What makes an antibody Fv a better predicted binder for this Anaerocolumna molecular chaperone?

Target, a molecular chaperone from an unclassified Anaerocolumna (possibly just one domain of it): MEEKTLREQQMEALEELDNYLNRLLPAVKSIINELRGEKRADTDELFQAITNGINWTIEVLNRTMEIINESGDAIDKENINIAINKLSISIKEHDDLDKAMVLEKYILPFLSTLKSRIQIVTNIAI
Starting antibody Fv, heavy-chain then light-chain: VH: QVQLVQSGAEVKKPGSSVKVSCKASGGSLNRFPISWVRQAPGQGLEWMGGIFPIDGTTNYAQKFQGRVTITADESTSTAYMELSSLRSEDTAVYYCARAIDFDPAYGFWGQGTLVTVSS VL: DIQMTQSPSSLSASVGDRVTITCRASQSFFSRINWYQQKPGKAPKLLIYAASKLLSGVPSRFSGSGSGTDFTLTISSLQPEDFATYYCQQGSYSGSTFGQGTKVEIK

Co-folded model of the target and the binder:
């Protein structure tokens, strides 16, 4: 088995993240509606999975930022930090409407932009 | 505390089909990946396919493409796996499993369903 | 499909032994390897997810490590209830792959 380069490892991680975002994005869209309206018995389980997924996404992004931004500044680390901090505050305060607002205004645009950027960088044809 | 309860053992003839059910209690099947994994006698675990309720897609292992159909009924919290054109090599215990997350780490397993294919 | 090569296929050990099982993935997935224990006649049980995260209720003698394509499950001091078959697994959006298993037997 030949040793893979750092760049090859990063590209594989981005491909896996792209697949993961196919699950995370619809989940975020669903929970925004649930937090503003009718909660289900498993809404809190879904919210926990979403926060875990956001954390995983950030871990991959932090190790692949140079590839993601090769052709221009598509993802701004300062904006990510602002979004994560706002989400953390909404969680600490147990404020469902604020959670929904943060997810809709900050998290969802970030994840959508990231997914589009990953597809460009990895040459995943649509 | 999700618990998965599968339908009972079946004996089938070659060329027939089997449909195994997997009912969740104490939780739901509609948020996280649900997969079917089989184990032939004395052999390892073999992933057959799964359904991903969040985006509504199914994926099947290439080996089973065209023979397996996985479905879920959210109203009854039940998933199904149907395997057609059975052969003696399909004799195995069939497990359903639900992931703990969107990533397929399977934390909840059914008790298994033995399917025996013999003439 | 991702291929998972697990070694050894079996081992004999005594209570109190340190046991190490390895798993090599054909692709790197940044800590997305899971480990399962299975006893005869029972469904598999998830022990470790994301390479190193211990599932709640699993004894601390179980640990996972590794990165890239090489991963290890370690049992620091084998107990009588630990005689079982262990599987690594890597999943993705398009599928999952299990290693061949490692049977841990009493010496």
């Amino acid at each position: 088995m030949e040793e893979k380069t750092l760049r090859e490892q990063q590209m594989e991680a981005l491909e896996e993240l792209d697949n993961y975002l196919n699950r995370l994005l619809p989940a975020v869209k669903s929970i925004i509606n649930e937090l503003r309206g009718e909660k289900r018995a498993d809404t809190d389980e879904l919210f926990q999975a979403i926060t875990n997924g956001i954390n995983w996404t950030i871990e991959v992004l932090n190790r692949t930022m140079e590839i993601i931004n090769e052709s221009g500044d598509a993802i701004d680390k300062e904006n990510i930090n602002i979004a994560i901090n706002k989400l953390s505050i909404s969680i600490k305060e147990h404020d469902d409407l604020d959670k929904a607002m943060v997810l809709e205004k900050y998290i969802l645009p970030f994840l959508s932009t990231l997914k589009s950027r990953i597809q460009i960088v990895t040459n995943i044809a649509i | 505390q999700v618990q998965l309860v599968q339908s009972g053992a079946e004996v089938k003839k070659p060329g027939s089909s089997v449909k195994v059910s997997c009912k969740a209690s104490g939780g739901s099947l509609n948020r996280f990946p649900i997969s079917w994994v089989r184990q032939a006698p004395g052999q390892g675990l073999e992933w057959m396919g799964g359904i991903f309720p969040i985006d509504g897609t199914t994926n099947y292992a290439q080996k089973f493409q065209g023979r397996v159909t996985i479905t879920a009924d959210e109203s009854t919290s039940t998933a199904y796996m149907e395997l057609s054109s059975l052969r003696s090599e399909d004799t195995a215990v069939y497990y359903c499993a639900r992931a703990i997350d969107f990533d397929p780490a399977y934390g909840f397993w059914g008790q298994g369903t033995l399917v025996t294919v013999s003439s | 499909d991702i291929q998972m090569t697990q070694s050894p296929s079996s081992l004999s050990a005594s209570v109190g032994d340190r046991v190490t099982i390895t798993c090599r993935a054909s692709q790197s997935f940044f800590s997305r390897i899971n480990w399962y224990q299975q006893k005869p006649g029972k469904a598999p049980k998830l022990l470790i997810y994301a390479a190193s995260k211990l599932l709640s209720g699993v004894p601390s003698r179980f640990s996972g490590s590794g990165s890239g394509t090489d991963f290890t499950l370690t049992i620091s001091s084998l107990q009588p209830e630990d005689f079982a078959t262990y599987y690594c697994q890597q999943g993705s959006y398009s599928g999952s792959t299990f290693g061949q298993g490692t049977k841990v037997e009493i010496k």

Residues are numbered sequentially along each chain. The site was mostly helical, running from target Gln9 to Glu34 and from Thr43 to Arg63, with loop residues Met1, Lys4, Arg40 and Asp42 at its edges. It mixed a greasy patch (Leu24, Ala27, Leu46, Ala49, Ile50) with many charges. In the starting model, heavy-chain Phe102 sat on that patch, heavy-chain Arg31 paired with target Glu34 and Asp42, and the light chain covered the Glu16 and Trp56 side. Nothing here was tested at the bench: the structures are models, and every effect on binding is a model's prediction. Each mutant was compared with the running best, which was the starting design at first.

The first mutant carried heavy-chain N30Y and D101N and light-chain Y93I. It came out level in the prediction, so the running best stayed. Heavy-chain Asn30, in the first CDR loop, had hydrogen-bonded target Arg40; Tyr30 held no steady contact. Asn101 packed on Ala49, and light-chain Ile93 kept Asn19 and Arg23 but lost Asn22. Small gains and losses probably offset each other.

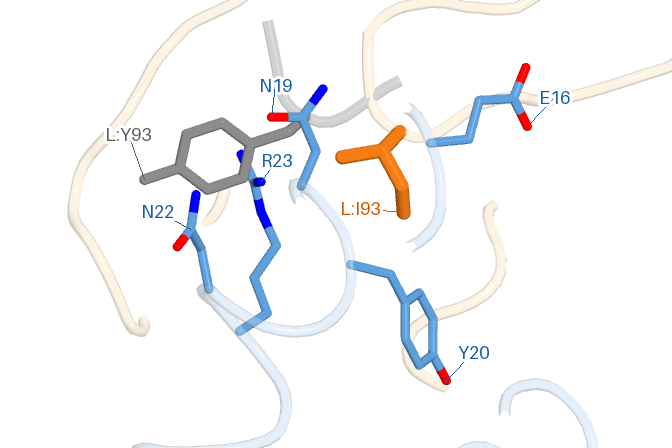
Light-chain Y93I near target Asn19, Asn22 and Arg23, with the old side chain gray, the new one orange and the target's residues blue. These views use one predicted model apiece and draw its polar contacts as dashes; a bond that most other predictions lack is treated as absent in the text.

Next came heavy-chain I54E and R98W with light-chain F29S. This mutant was computed to be neither favorable nor unfavorable, and it was not carried forward. Heavy-chain Ile54, in the second CDR loop, had packed on target Arg23, Pro26 and Ala27; Glu54 instead formed a salt bridge with Arg40. Against that, Trp98 lost Arg98's salt bridge with Glu45, and light-chain Ser29 lost Phe29's packing on Glu16. One new charge pair may have paid for the one that was lost.

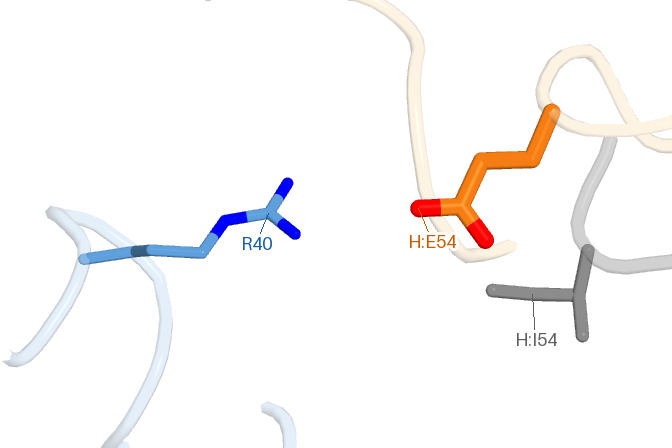
Heavy-chain I54E beside target Arg40, with the old binder laid onto the new pose.

Heavy-chain S28A, R31S and R98K were then combined. The mutant was less likely to bind, by the model, and the running best stood. Ser28 had hydrogen-bonded target Asp42, which alanine did not. Arg31 had bridged Glu34 and Asp42 and packed on Leu46; Ser31 kept only a hydrogen bond to Asp42. Lys98 kept the positive charge but made no steady contact with Glu45. The loss of charge at position 31 likely contributed, though the changes were not separated.

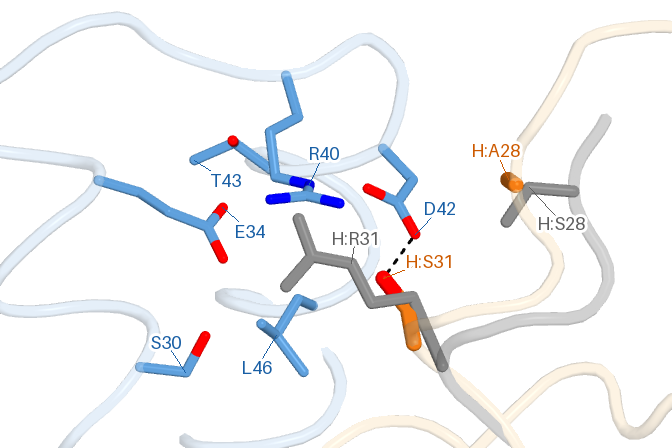
Heavy-chain R31S and S28A around target Glu34, Arg40, Asp42 and Leu46.

Another mutant joined heavy-chain R31N and F102Y to light-chain G91P. It was predicted to destabilize the complex strongly, so it was dropped. Heavy-chain Phe102, in the third CDR loop, had covered target Tyr20, Arg23, Leu24, Ala27, Leu46, Ala49 and Ile50. The mutant had no trustworthy placement, so its new contacts can't be read. Tyrosine would bring a polar hydroxyl to a largely greasy patch, a plausible but unisolated cause.

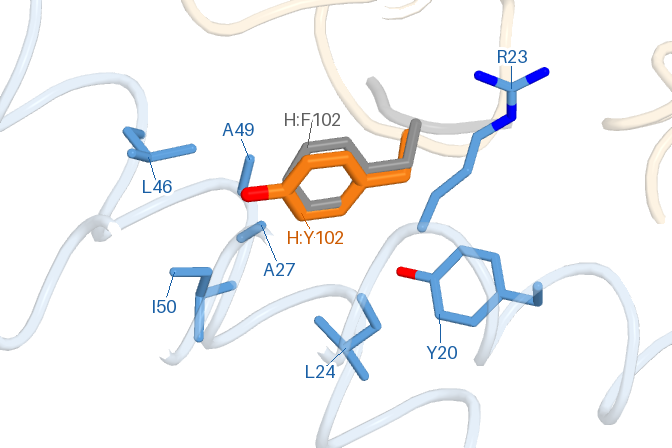
Heavy-chain F102Y at target Leu24, Ala27, Leu46, Ala49 and Ile50.

With heavy-chain F52Y and I54V plus light-chain R32Q, the mutant came out ahead in the prediction and became the running best. Heavy-chain Tyr52 still packed on target Arg23 and added a hydrogen bond to its backbone. Val54 kept only Pro26 from Ile54's contacts. Light-chain Gln32 moved from Trp56 to Glu16, and the backbone of light-chain Ser31 gained a hydrogen bond to Glu16. The added polar contacts probably helped, but credit can't be divided among the three changes.

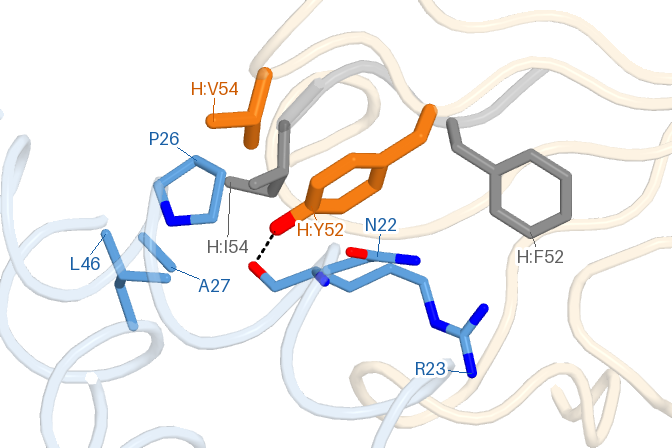
Heavy-chain F52Y and I54V near target Arg23, Pro26 and Ala27.

On that background, heavy-chain R31Q and P33E were paired with light-chain F30S. By the model, this mutant was far less likely to bind, and it was set aside. Gln31 packed on target Leu46 but lost Arg31's salt bridges, and Glu33 found no steady contact. Light-chain Phe30 had packed on Ala13, Glu16 and Trp56; Ser30 hardly reached the helix. The whole pose also shifted, so the damage can't be assigned to one residue, although the lost charge pairing fits.

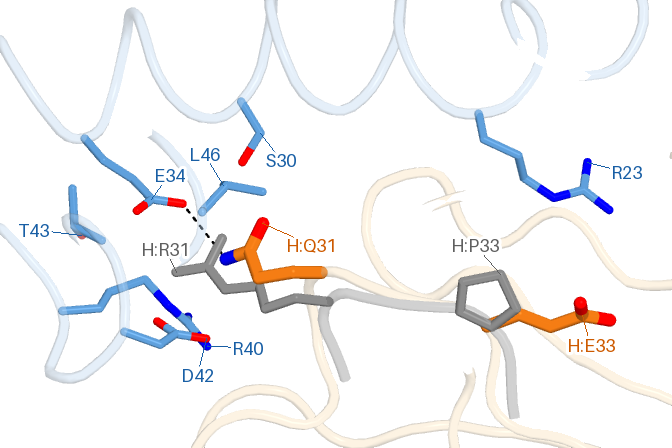
Heavy-chain R31Q and P33E around target Arg23, Glu34, Asp42 and Leu46.

Heavy-chain Y52Q and R98N and light-chain F30Y made up the following mutant. It was computed to be highly unfavorable, leaving the running best in place. Before the changes, Tyr52 held target Arg23, Arg98 bridged Glu45, and light-chain Phe30 packed on Ala13, Glu16 and Trp56. No dependable pose emerged afterwards. Asparagine's lack of charge would remove the bridge to Glu45, but the contacts can't say how much that mattered.

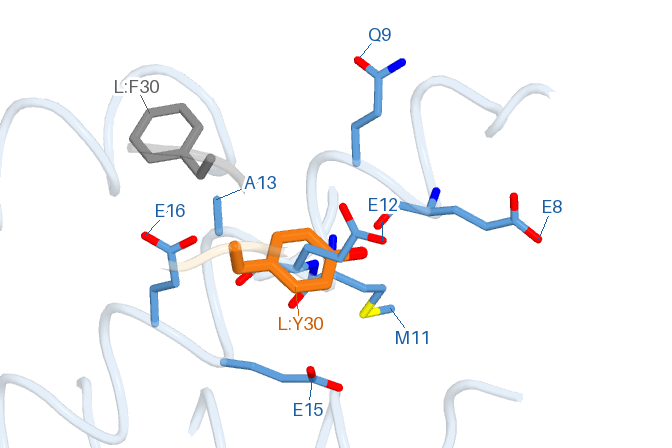
Light-chain F30Y near target Glu12, Ala13 and Glu16, with the variant laid onto the earlier design's pose.

Then heavy-chain N30D was combined with light-chain F30V and Y93A. The mutant was predicted to stabilize the complex and replaced the running best. Heavy-chain Asp30 formed a salt bridge with target Arg40, where Asn30 had lacked a steady contact, although Asp42's like charge was close. Light-chain Val30 kept Ala13 and Glu16 but gave up Trp56, and Ala93 packed on Asn19 instead of Arg23. The new pairing of opposite charges is the likeliest single reason, though it was not tested alone.

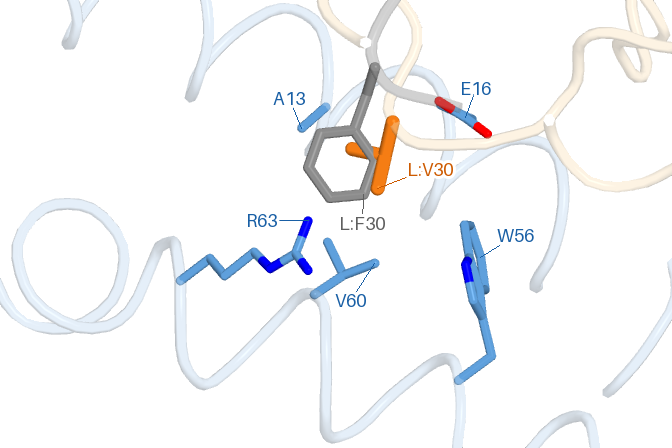
Light-chain F30V near target Ala13, Glu16 and Trp56.

Heavy-chain R31M and F102Y came next, along with light-chain V30L. In the prediction the mutant fell far behind, and it was not kept. Methionine can't supply Arg31's positive charge to target Glu34 and Asp42, and Tyr102 again put a polar group at the greasy patch. No reliable pose was found, so these are inferences from what the old residues did, and the part played by Leu30 is unknown.

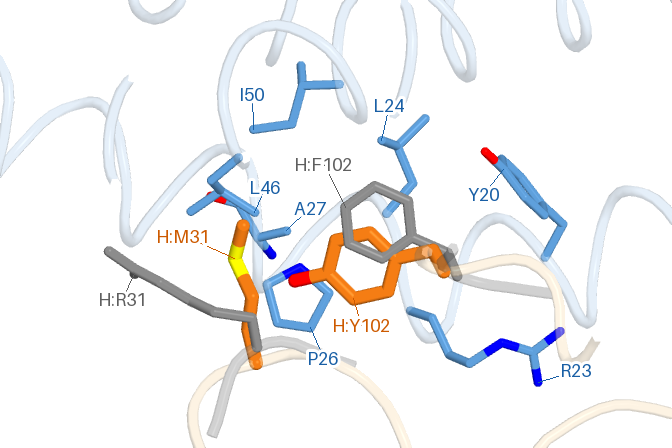
Heavy-chain F102Y and R31M near target Leu24, Ala27 and Leu46, with the variant laid onto the earlier design's pose.

Three heavy-chain changes followed: R31Y, Y52M and P104I. Together they were predicted to destabilize the complex by a wide margin, so the running best held. Tyr31 hydrogen-bonded target Glu34 and Arg40 and packed on Ser30 and Leu46, but the salt bridges were gone. Met52 still packed on Arg23 without the hydrogen bond to its backbone. Ile104, like Pro104, hardly met Arg23. Uncharged contacts seemingly did not make up for the lost ion pairs.

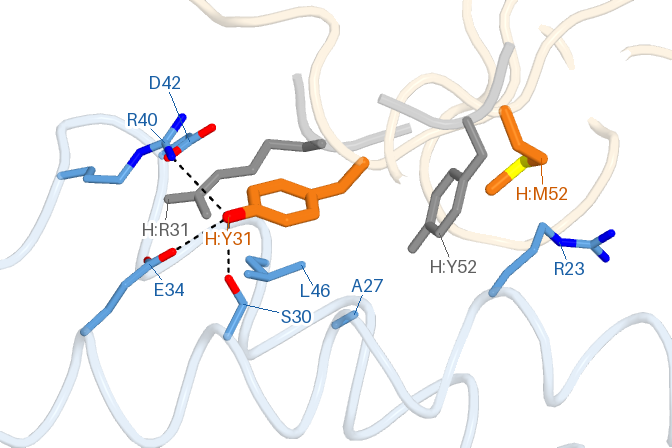
Heavy-chain R31Y and Y52M around target Arg23, Glu34, Arg40 and Leu46.

Heavy-chain F102Y returned, this time with light-chain S28R and F29Y. The mutant was much less likely to bind, by the model, and was rejected. Here heavy-chain Arg31 was untouched. Light-chain Ser28 had hydrogen-bonded target Glu12, while Phe29 had only grazed Glu16. The new pose was unreliable, but the added hydroxyl at position 102 remains a reasonable suspect.

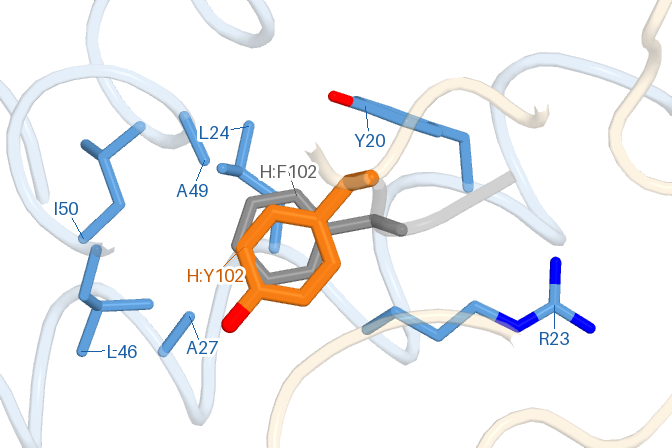
Heavy-chain F102Y at target Tyr20, Leu24, Leu46 and Ile50.

A mutant with heavy-chain R31N, P33L and F102I came out behind in the prediction, and the running best was retained. Asn31 kept hydrogen bonds to target Glu34 and Asp42, without the salt bridges. Ile102 still packed on Tyr20, Arg23, Leu24 and Ala49 but lost Ala27, Leu46 and Ile50. Leu33 made no steady contact. Isoleucine is greasy but smaller than phenylalanine, which may explain the thinner cover.

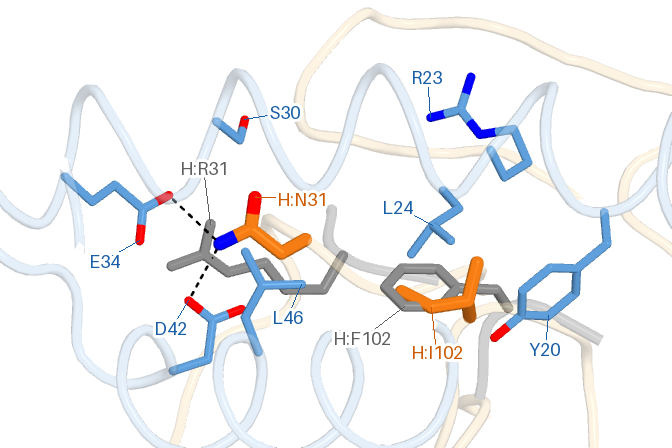
Heavy-chain F102I and R31N near target Leu24, Glu34, Asp42 and Leu46.

Heavy-chain R31G and Y52E were next joined by light-chain S28Y. This mutant was computed to be strongly unfavorable and went no further. Gly31 has no side chain to reach target Glu34 or Asp42. Tyr52 had packed on Arg23 and Pro26 and hydrogen-bonded Arg23's backbone. With no credible pose for the mutant, the fate of those contacts, and of light-chain Ser28's bonds to Glu12, is uncertain.

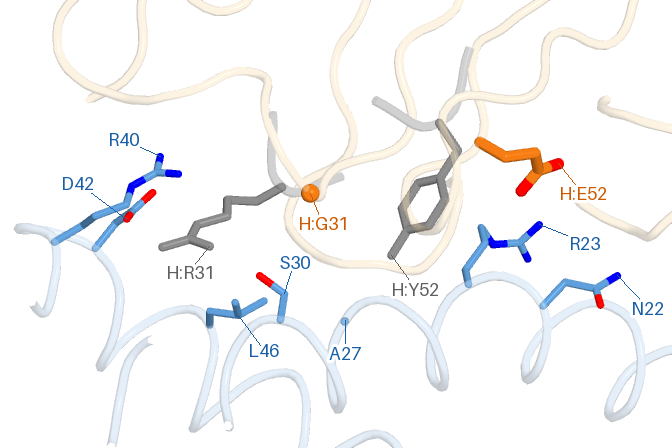
Heavy-chain R31G and Y52E near target Arg23, Arg40 and Asp42, with the variant laid onto the earlier design's pose.

Heavy-chain R31D, Y52W and F102E formed another mutant. It trailed the running best by a large margin in the prediction, so nothing was carried forward. Asp31 would set a negative charge against target Glu34 and Asp42, and Glu102 would place one at the greasy patch. Both are poor matches by charge and polarity, but the pose was unreliable and the changes came together.

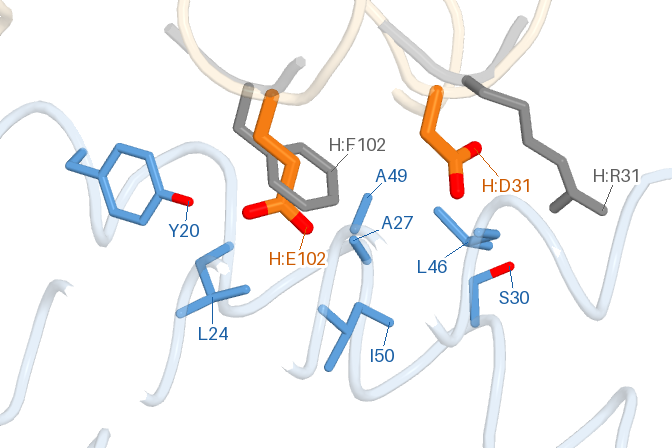
Heavy-chain F102E and R31D near target Leu24, Ala27, Leu46 and Ile50, with the variant laid onto the earlier design's pose.

Heavy-chain P104S was combined with light-chain S31N and G95T. The mutant was more likely to bind, by the model, and became the running best. Light-chain Asn31 hydrogen-bonded target Glu59, replacing Ser31's backbone bond to Glu16. Heavy-chain Ser28 gained a hydrogen bond to Arg40, and Pro33 packed on Arg23. Neither Ser104 nor Thr95 made a steady contact, so any benefit from them is unexplained. The new polar contacts may account for part of the gain.

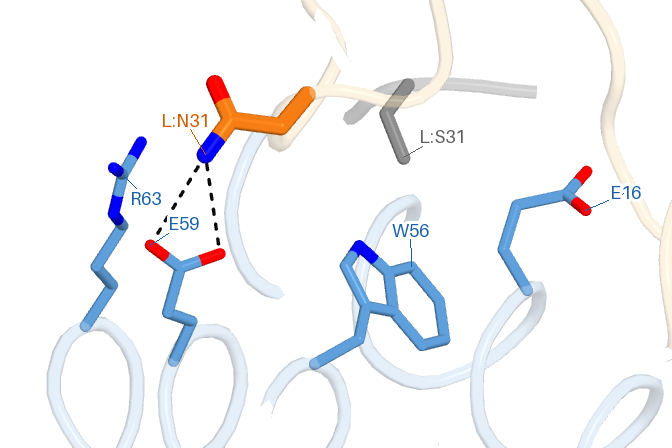
Light-chain S31N near target Glu16, Trp56 and Glu59.

That last mutant was the overall best, predicted to bind far better than the starting design, with a confidently modelled interface.
Final antibody Fv, heavy-chain then light-chain: VH: QVQLVQSGAEVKKPGSSVKVSCKASGGSLDRFPISWVRQAPGQGLEWMGGIYPVDGTTNYAQKFQGRVTITADESTSTAYMELSSLRSEDTAVYYCARAIDFDSAYGFWGQGTLVTVSS VL: DIQMTQSPSSLSASVGDRVTITCRASQSFVNQINWYQQKPGKAPKLLIYAASKLLSGVPSRFSGSGSGTDFTLTISSLQPEDFATYYCQQGSASTSTFGQGTKVEIK

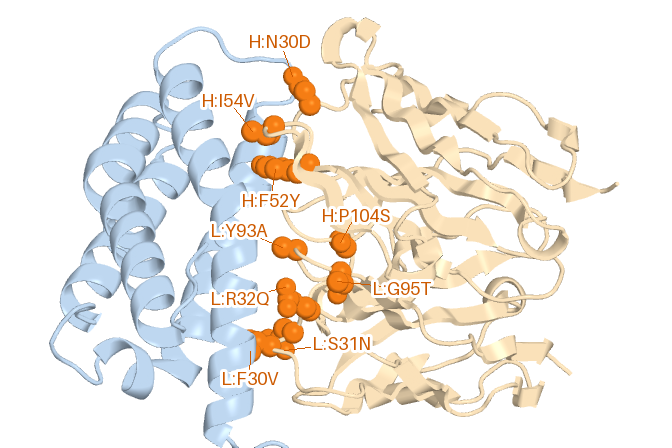
The whole final complex, with the target pale blue, the binder pale orange and the side chains that differ from the start as orange spheres.

So what does this target want? The predictions favor a heavy chain that carries most of the interface. At position 31 they favor arginine, whose positive charge meets target Glu34 and Asp42; every replacement tried there fell behind, always alongside other changes. At 102 they favor phenylalanine over the greasy patch: tyrosine, isoleucine and glutamate all appeared in losing mutants, so avoid polar, charged or smaller groups there. Tyrosine suits position 52, next to Arg23; glutamine, methionine, glutamate and tryptophan all sat in mutants that did much worse. Aspartate at 30 looks useful against Arg40.

Arginine at 98 is a safe choice for its bridge to Glu45, but the evidence is mixed, since a mutant with tryptophan there held level. On the light chain, position 30 was favored as valine, while serine, tyrosine and leucine were in losing mutants; the contacts don't explain why leucine should differ so much. Asparagine at 31 and a small alanine at 93 also belong to the best design. Because changes always came in threes, treat each of these as a lead to test singly, not a settled rule.